# Tuning an antibody Fv against an XRE family regulator

The binder covers a mostly helical surface of a DNA-binding XRE family transcriptional regulator from Curtobacterium. This surface includes an exposed loop, a small nonpolar patch beside an aspartate, and a region bearing arginines and glutamines.

Target: MASNSVYSLAQLGAALKTARLKRGQTQAAIADLAGVQRQWLVQLENGRLPNPSLQKVFAVVETLGLTLALADDDDGADVR

Starting Fv: VH: EVKLEESGGGLVQPGGSMKLSCATSGFTFSNIDMDWVRQSPEKGLEWVAEIRPKRDDYATYYAESVKGRFTISRDDSKRRVYLQMNTLRAEDTGIYYCTGIYPTGTQLQYWGQGTLVTVSA VL: DVVMTQTPLSLPVSLGNQASISCRSSQSLLLGEKTIFLHWYLQKPGQSPKLLIYKLSNRASGVPDRFSGSGSGTDFTLKISRVEAEDLGVYFCSQSLYEPPTFGSGTKLEIK

Folding the sequences together gives this model.
């Protein structure tokens, strides 16, 4: 199962960066389609954006072809 | 009005070093990604390196073929971009263009006239 | 790396006639079923490349409307409706969706 558990905004940003790099896609293209500034995406990925709009975060998630899911902490650890 | 002027090319032996410079004017340099693209008869146009502006921590990116040998840098106060090329190989021969792009775009909008680098044994 | 394949490599044309240049990519350049990150550049004799069309069909500033771009995820076409002498040179397609950005080998538009 190709999923990442995230417990913070910084971990979410890092997971998005990893997913983008696995796809080989540029920050500029993702930002363009998601309707965010490239600098905003860079800051999100690097954990330097303390209060990002959740709407913009979902736009990036969607553009990367990802799904966000809610899981119990124990479920995440046991399912691996 | 926008002007990109490369310099520093010439003839160099394999294994040698060379530093290219690009002088820029006519736009807000501090907001622009700056790139080097090279052109040769055998490989055509090939992206070489990029340096991001200060707000992106001057992050640098390199083509795999030059990683570890080339270093891109910029001096915002002089509005210049540099490419330090070490351990040069024959396949590095070509015309080197300084290029620029706003972070909101994905295409290379500004191009200099190029400087010829010849690596010959 | 994404391979960009252009045909033909050389395209002789009479002034005033239509020209059509083909580009194919080894991967789809369509993102989110909405945007195609395919660009065209023109390199006139003795000059550096200059942006002609970006994101499939958008003309760069100052580019006449006789230039049009079209295509789908992996197959792209640049058309020039009435070729003029100033249109002669080498046309390159390029992609910016995948790292590293890559270019086609070029199509030389020349007088028949």
């Amino acid at each position: 199962m190709a999923s990442n558990s995230v417990y913070s905004l910084a971990q979410l940003g890092a997971a998005l960066k990893t997913a983008r790099l696995k796809r080989g896609q540029t920050q500029a293209a993702i930002a363009d389609l998601a309707g965010v500034q490239r600098q905003w995406l860079v800051q999100l990925e690097n954990g330097r954006l303390p209060n990002p709009s959740l709407q913009k975060v979902f736009a990036v998630v969607e553009t990367l072809g990802l799904t966000l899911a809610l899981a119990d902490d124990d479920d995440g650890a046991d399912v691996r | 009005e926008v002007k990109l002027e490369e310099s520093g090319g010439g003839l160099v032996q394999p294994g040698g070093s060379m530093k290219l410079s690009c002088a820029t004017s006519g736009f807000t340099f501090s907001n622009i990604d700056m790139d080097w693209v090279r052109q040769s008869p055998e490989k055509g146009l090939e992206w070489v390196a990029e340096i991001r502006p200060k707000r992106d921590d001057y992050a640098t990116y390199y083509a795999e073929s030059v990683k570890g040998r080339f270093t891109i840098s910029r001096d915002d106060s002089k509005r210049r971009v540099y490419l330090q090329m070490n351990t040069l190989r024959a396949e590095d021969t070509g015309i080197y263009y300084c290029t620029g792009i706003y972070p909101t775009g994905t295409q290379l909008q500004y191009w200099g006239q190029g400087t010829l680098v010849t690596v010959s044994a | 790396d994404v391979v960009m394949t252009q045909t033909p490599l050389s395209l002789p044309v009479s002034l005033g006639n239509q020209a059509s240049i083909s580009c194919r990519s080894s991967q789809s350049l369509l993102l989110g079923e909405k945007t195609i990150f395919l660009h065209w550049y023109l390199q006139k004799p003795g000059q550096s490349p200059k942006l002609l069309i970006y994101k499939l069909s958008n003309r760069a500033s100052g580019v006449p409307d006789r230039f049009s771009g079209s295509g789908s995820g992996t197959d792209f076409t640049l058309k020039i409706s009435r070729v003029e002498a100033e249109d002669l040179g080498v046309y390159f397609c390029s992609q910016s969706l995948y790292e590293p950005p890559t270019f086609g080998s070029g199509t030389k538009l020349e007088i028949k």

Nothing here is tested at the bench: all structures and binding effects are computed. Residues marked HC (heavy chain) or LC (light chain) belong to the antibody, and unmarked residues to the target. Numbering is sequential along each chain. Each round is compared with the parent, the best design so far.

## Round 1

LC Leu97, in CDR-L3, rests against target Gln25 and forms a backbone hydrogen bond with Thr26. What does LC Leu97Met do?

Computed binding goes down. The backbone bond survives, but the Gln25 packing disappears, and LC Leu31 loses Ile30 and Thr63. Leucine's shape may help seat both antibody loops.

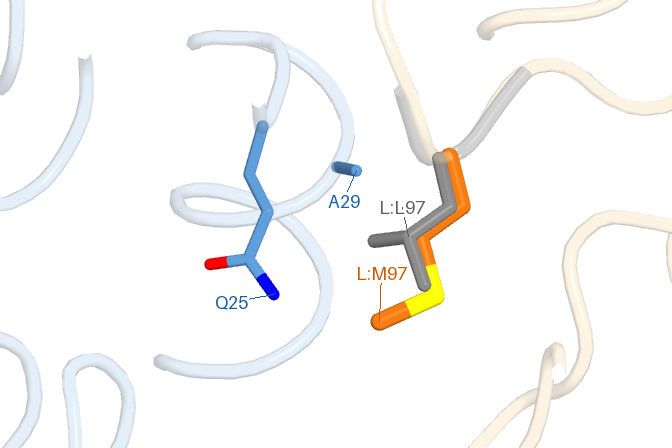
LC Leu97Met near target Gln25 and Ala29, with the old side chain gray, the new one orange and the target blue. These views use one predicted model apiece and draw its polar contacts as dashes; the text counts only contacts that most of the models share.

## Round 2

HC Arg52 (CDR-H2) hydrogen-bonds to Gln27 and lies against the like-charged Arg38, while LC Leu31 (CDR-L1) covers Ala29, Ile30, Leu33 and Thr63. How does HC Arg52Pro/LC Leu31Pro fare?

The calculation strongly disfavors it and finds no reliable binding mode. Proline shortens both side chains and restricts the backbone, so either mutation could be responsible.

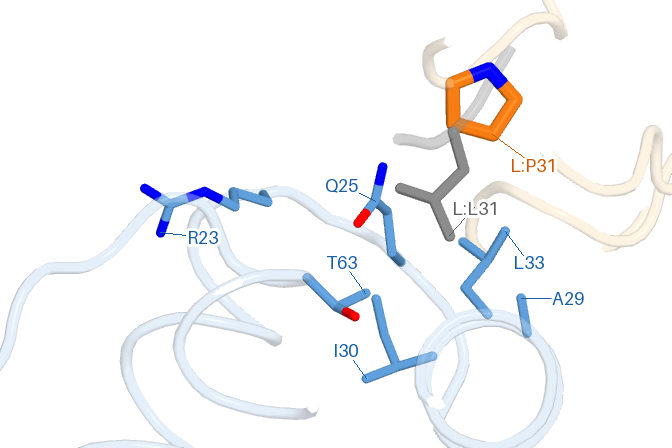
LC Leu31Pro beside target Ala29, Ile30, Leu33 and Thr63.

## Round 3

LC Phe37, in CDR-L1, lies against Ala29 and Asp32. What follows from LC Phe37Ile?

Computed binding falls sharply, and the Fv's placement becomes uncertain. Isoleucine is also hydrophobic, which suggests that the flat ring matters on this helix face.

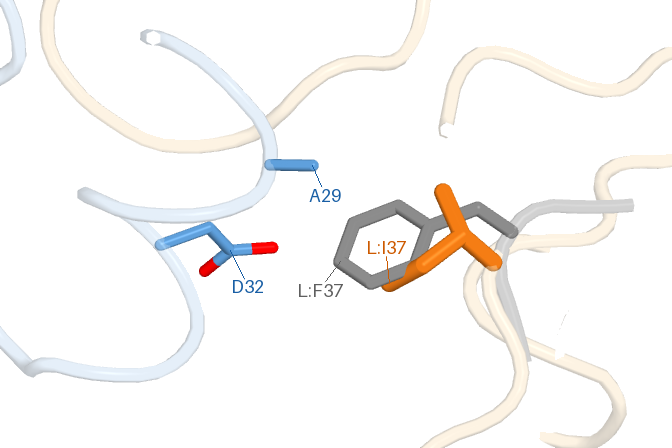
LC Phe37Ile with target Ala29 and Asp32.

## Round 4

HC Asp33 (CDR-H1) forms a salt bridge with Arg38, and LC Tyr98 (CDR-L3) covers Gly24 and Gln25. What is expected of HC Asp33Pro/LC Tyr98His?

The pair is predicted to be highly deleterious, with no dependable complex. Losing the negative charge, shrinking the ring, or both could explain it.

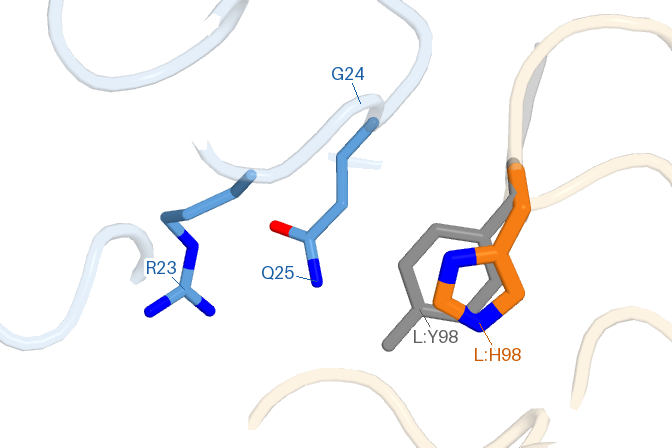
LC Tyr98His, overlaid on the parent's pose, near target Arg23, Gly24 and Gln25.

## Round 5

HC Asp33 and HC Asp56 (CDR-H2) pair with Arg38, which HC Pro53 only grazes. How does HC Asp33Glu/Pro53Arg/Asp56Leu compare?

It is heavily disfavored by the calculation, and no convincing orientation emerges. Removing an acid and adding a base near a target arginine is a plausible cause, though no mutation is isolated.

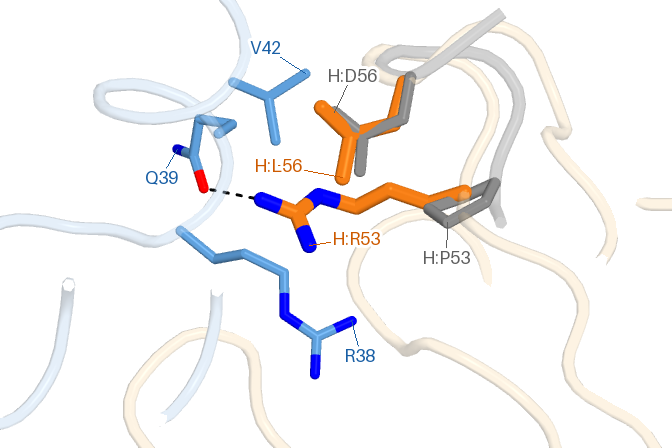
HC Asp56Leu and HC Pro53Arg near target Arg38, Gln39 and Val42.

## Round 6

LC Phe37 contacts Ala29 and Asp32, and LC Leu97 contacts Gln25 and the Thr26 backbone. What happens with LC Phe37Leu/Leu97Thr?

Computed binding drops. LC Leu37 sits on Ala28 and Ala29, while LC Thr97 keeps only the backbone bond. LC Leu31 trades Ala29, Ile30 and Thr63 for Gln25, suggesting that smaller neighbors let it slip.

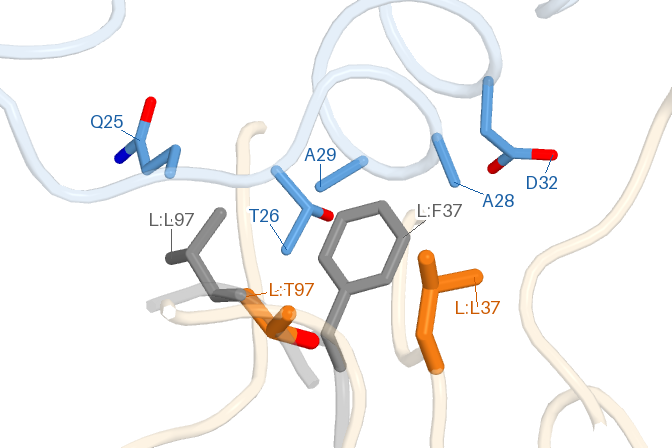
LC Leu97Thr and LC Phe37Leu with target Gln25, Thr26, Ala28, Ala29 and Asp32.

## Round 7

LC Leu97 lies against Gln25 and bonds to the Thr26 backbone. What about LC Leu97Asn?

The prediction is severely deleterious, without a trustworthy docked structure. Asparagine is close to leucine in size but polar, so the site probably needs nonpolar character as well as fit.

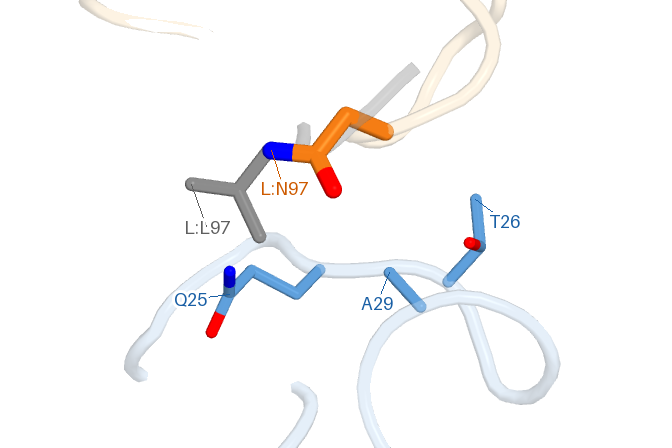
LC Leu97Asn beside target Gln25, Thr26 and Ala29.

## Round 8

HC Asp57 (CDR-H2) pairs with Arg48, LC Lys55 (CDR-L2) pairs with Asp32, and LC Tyr98 covers Gly24 and Gln25. How does HC Asp57His/LC Lys55Asn/LC Tyr98Val do?

Computed binding goes down steeply, and the model cannot place the Fv with confidence. Complementary charges and an aromatic ring vanish together, so their separate costs are unknown.

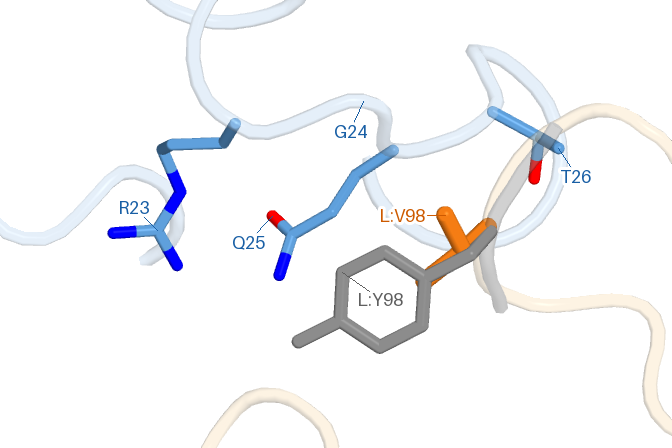
LC Tyr98Val, overlaid on the parent's pose, near target Gly24, Gln25 and Thr26.

## Round 9

HC Pro103, in CDR-H3, only brushes Arg38 and Gln39. What does HC Pro103Tyr bring?

It is predicted to be neutral, and the parent stays. The tyrosine touches Gln37 and hydrogen-bonds to it, but an exposed bond may gain little over bonding to water.

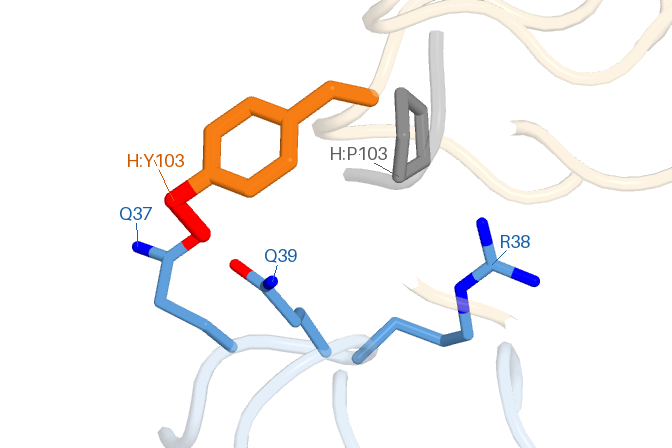
HC Pro103Tyr near target Gln37, Arg38 and Gln39.

## Round 10

The LC Phe37 ring covers Ala29 and Asp32. What is the effect of LC Phe37Asn?

The calculation disfavors it. Asparagine scarcely reaches Ala29, LC Ile36 now meets Asp32, and LC Leu31 loses Ala29 and Ile30. The ring appears to support neighboring packing, though the contacts do not explain why isoleucine fares worse than asparagine.

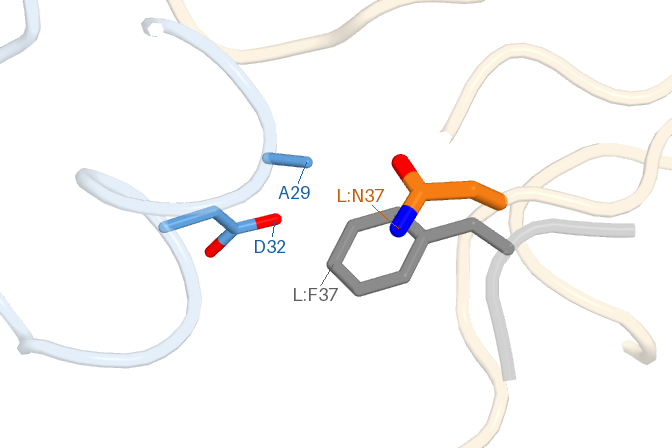
LC Phe37Asn with target Ala29 and Asp32.

## Round 11

HC Arg52 engages Gln27 and Arg38, while LC Leu97 engages Gln25 and Thr26. How does HC Arg52Met/LC Leu97Trp turn out?

Predicted binding plunges, and no credible arrangement is found. Methionine cannot reproduce arginine's hydrogen bond, and tryptophan may crowd the leucine site. Either could contribute.

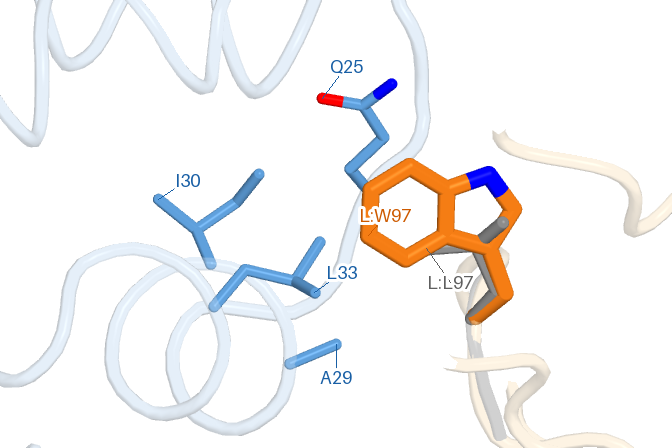
LC Leu97Trp near target Gln25, Ala29, Ile30 and Leu33.

## Round 12

HC Arg55, in CDR-H2, makes only glancing contact with Gln39 and Gln43. What does HC Arg55Ser change?

Computed binding goes up, and this design becomes the parent. Serine hydrogen-bonds to Gln39. Removing a positive charge near an arginine-bearing surface may also help.

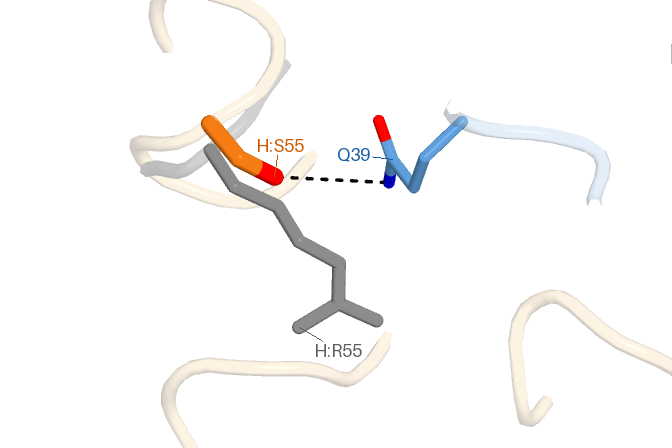
HC Arg55Ser beside target Gln39.

## Round 13

In the current parent, HC Asp56 rests on Val42, and LC Phe37 on Ala29 and Asp32. What comes of HC Asp56Glu/LC Phe37Tyr?

The pair is predicted to be beneficial, and both mutations are carried forward. The longer glutamate forms a salt bridge with Arg38 and touches Gln39. Tyrosine keeps the ring packing and adds hydrogen bonds to Asp32 and the backbone of Ala29 and Leu33. Both plausibly help, but neither is tested alone.

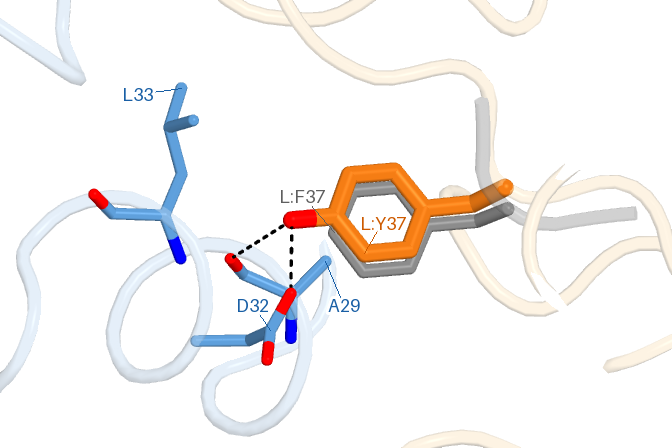
LC Phe37Tyr with target Ala29, Asp32 and Leu33.

## Round 14

LC Leu31 covers Ala29, Ile30, Leu33 and Thr63. LC Ser96 and LC Leu97 hydrogen-bond with Thr26, and the leucine also touches Gln25. How does LC Leu31Phe/Ser96Asn/Leu97Met fare?

The calculation strongly disfavors it. The Thr26 bonds persist, but LC Phe31 touches only Gln25 and Leu33, LC Met97 loses Gln25, LC Tyr37 loses its bonds to the target backbone, and HC Thr106 leaves Ala28. Disturbed packing seems to outweigh new polar contacts, including a salt bridge from LC Glu99 to Arg20.

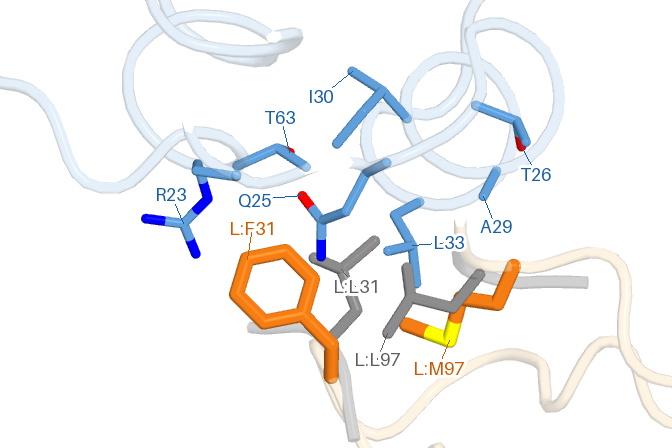
LC Leu31Phe and LC Leu97Met near target Gln25, Thr26, Ala29, Ile30, Leu33 and Thr63.

## Round 15

HC Pro103 now just grazes Arg38. What does HC Pro103Val do?

Computed binding is essentially unchanged, so the parent stays. Valine is equally peripheral, consistent with a tolerant position.

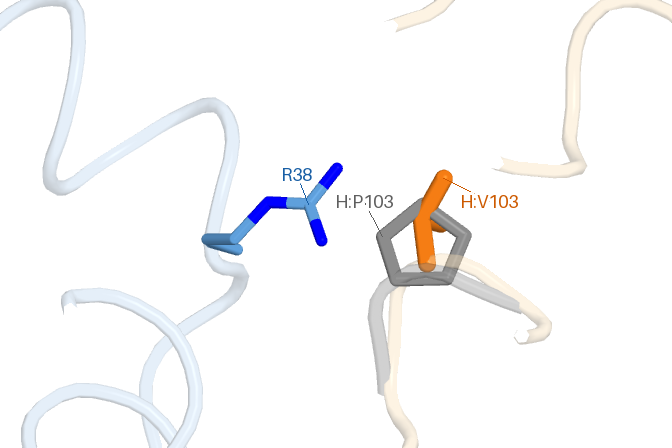
HC Pro103Val near target Arg38.

## Round 16

HC Asn31 (CDR-H1) has no stable target contact, and HC Arg52 engages Gln27 and Arg38. LC Glu99 (CDR-L3) touches Thr26 and forms a backbone bond with Gly24. What is the result of HC Asn31Asp/HC Arg52Phe/LC Glu99Asn?

The combination is predicted to be deleterious. HC Asp31 brushes Gln39, LC Asn99 preserves the existing contacts, and HC Phe52 lies on Arg38 without bonding to Gln27. That missing bond is a possible cause, though the charge changes could also matter.

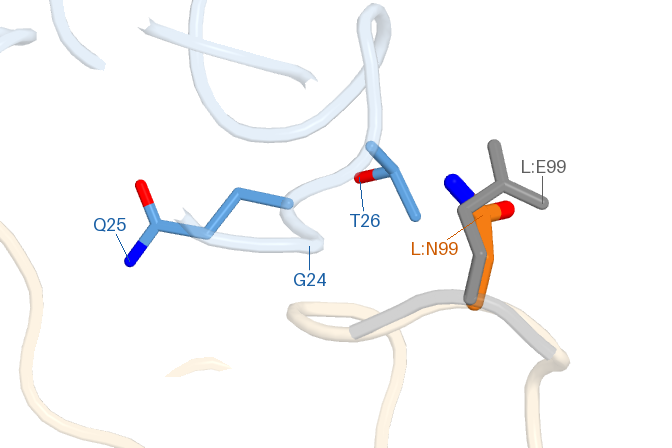
LC Glu99Asn beside target Gly24, Gln25 and Thr26.

## Round 17

LC Gly32, in CDR-L1, lies at the edge of Leu33. How does LC Gly32Leu compare?

The calculation is indifferent, and the parent is retained. Leucine rests against Leu33 and Glu62, but the gain may be offset by losing glycine's backbone freedom.

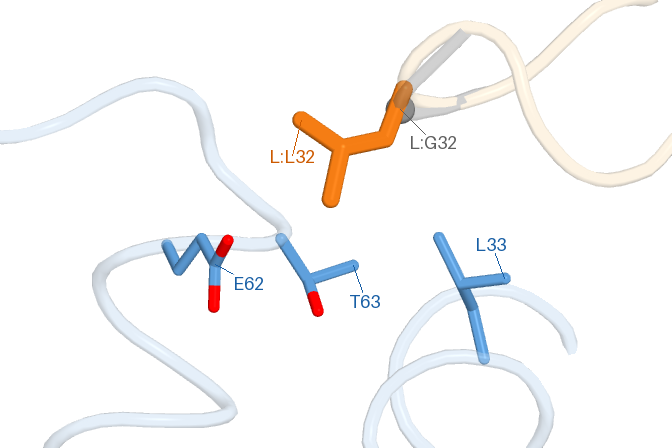
LC Gly32Leu near target Leu33, Glu62 and Thr63.

## Round 18

In CDR-H3, HC Pro103 grazes Arg38 and HC Thr104 grazes Asp32. LC Pro101 (CDR-L3) has no lasting target contact. What follows from HC Pro103Val/HC Thr104His/LC Pro101Leu?

Computed binding rises, and all three are kept. None steadily touches the target. Elsewhere, HC Asn31 gains a backbone hydrogen bond with Gln39, while HC Glu56 loses its packing there. The effect may be indirect, through loop shape. Since valine alone is predicted to be neutral, the gain probably involves at least one of the other mutations.

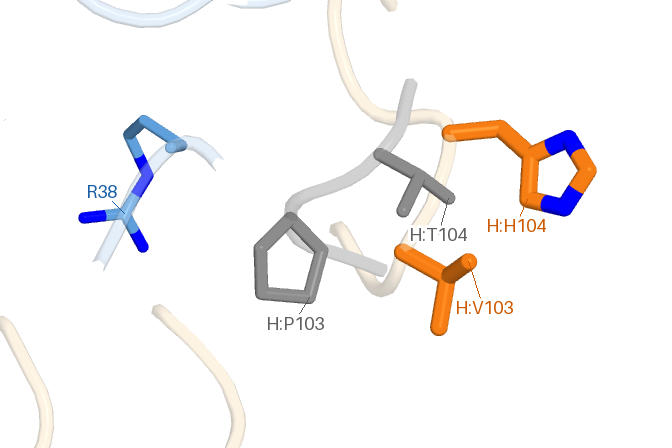
HC Pro103Val and HC Thr104His near target Arg38.

## The resulting design

The best design carries HC Arg55Ser/Asp56Glu/Pro103Val/Thr104His and LC Phe37Tyr/Pro101Leu. It is strongly favored over the start by the calculation, and its interface is modelled with confidence.

Final Fv: VH: EVKLEESGGGLVQPGGSMKLSCATSGFTFSNIDMDWVRQSPEKGLEWVAEIRPKSEDYATYYAESVKGRFTISRDDSKRRVYLQMNTLRAEDTGIYYCTGIYVHGTQLQYWGQGTLVTVSA VL: DVVMTQTPLSLPVSLGNQASISCRSSQSLLLGEKTIYLHWYLQKPGQSPKLLIYKLSNRASGVPDRFSGSGSGTDFTLKISRVEAEDLGVYFCSQSLYEPLTFGSGTKLEIK

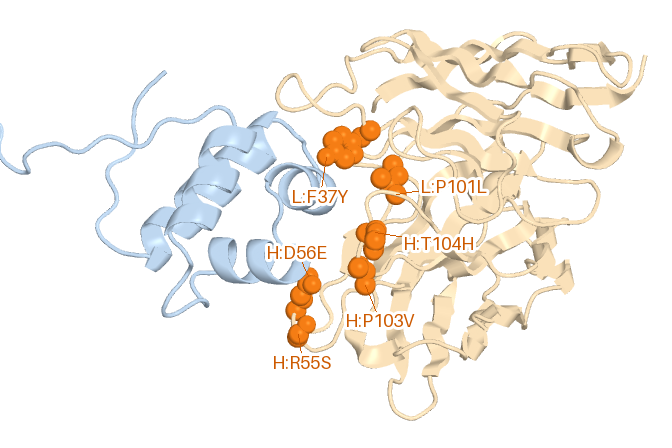
The final complex, with the target pale blue, the binder pale orange and the side chains that differ from the start as orange spheres.

## What this target wants

Against the target's loop and adjoining helix, the predictions favor closely fitted packing: leucine at LC 31 over Ala29, Ile30, Leu33 and Thr63, leucine at LC 97 against Gln25, and an aromatic ring at LC 37. The best design has tyrosine there, which also hydrogen-bonds to the helix. CDR-L3 holds Gly24 and Thr26 through backbone bonds, with LC Tyr98 covering Gly24 and Gln25.

The favored designs also match charges: HC Asp33 and HC Glu56 face Arg38, HC Asp57 faces Arg48, and LC Lys55 faces Asp32. HC Arg52 supplies a hydrogen bond to Gln27. These positions are changed only in combinations, so their individual weights are uncertain. At HC 55, small polar serine is preferred to arginine.

The predictions argue against replacing either key leucine, removing the LC 37 ring, putting proline at contacting positions, or stripping the paired charges. Extra contacts at the rim, from HC 103 or LC 32, bring no clear computed gain by themselves.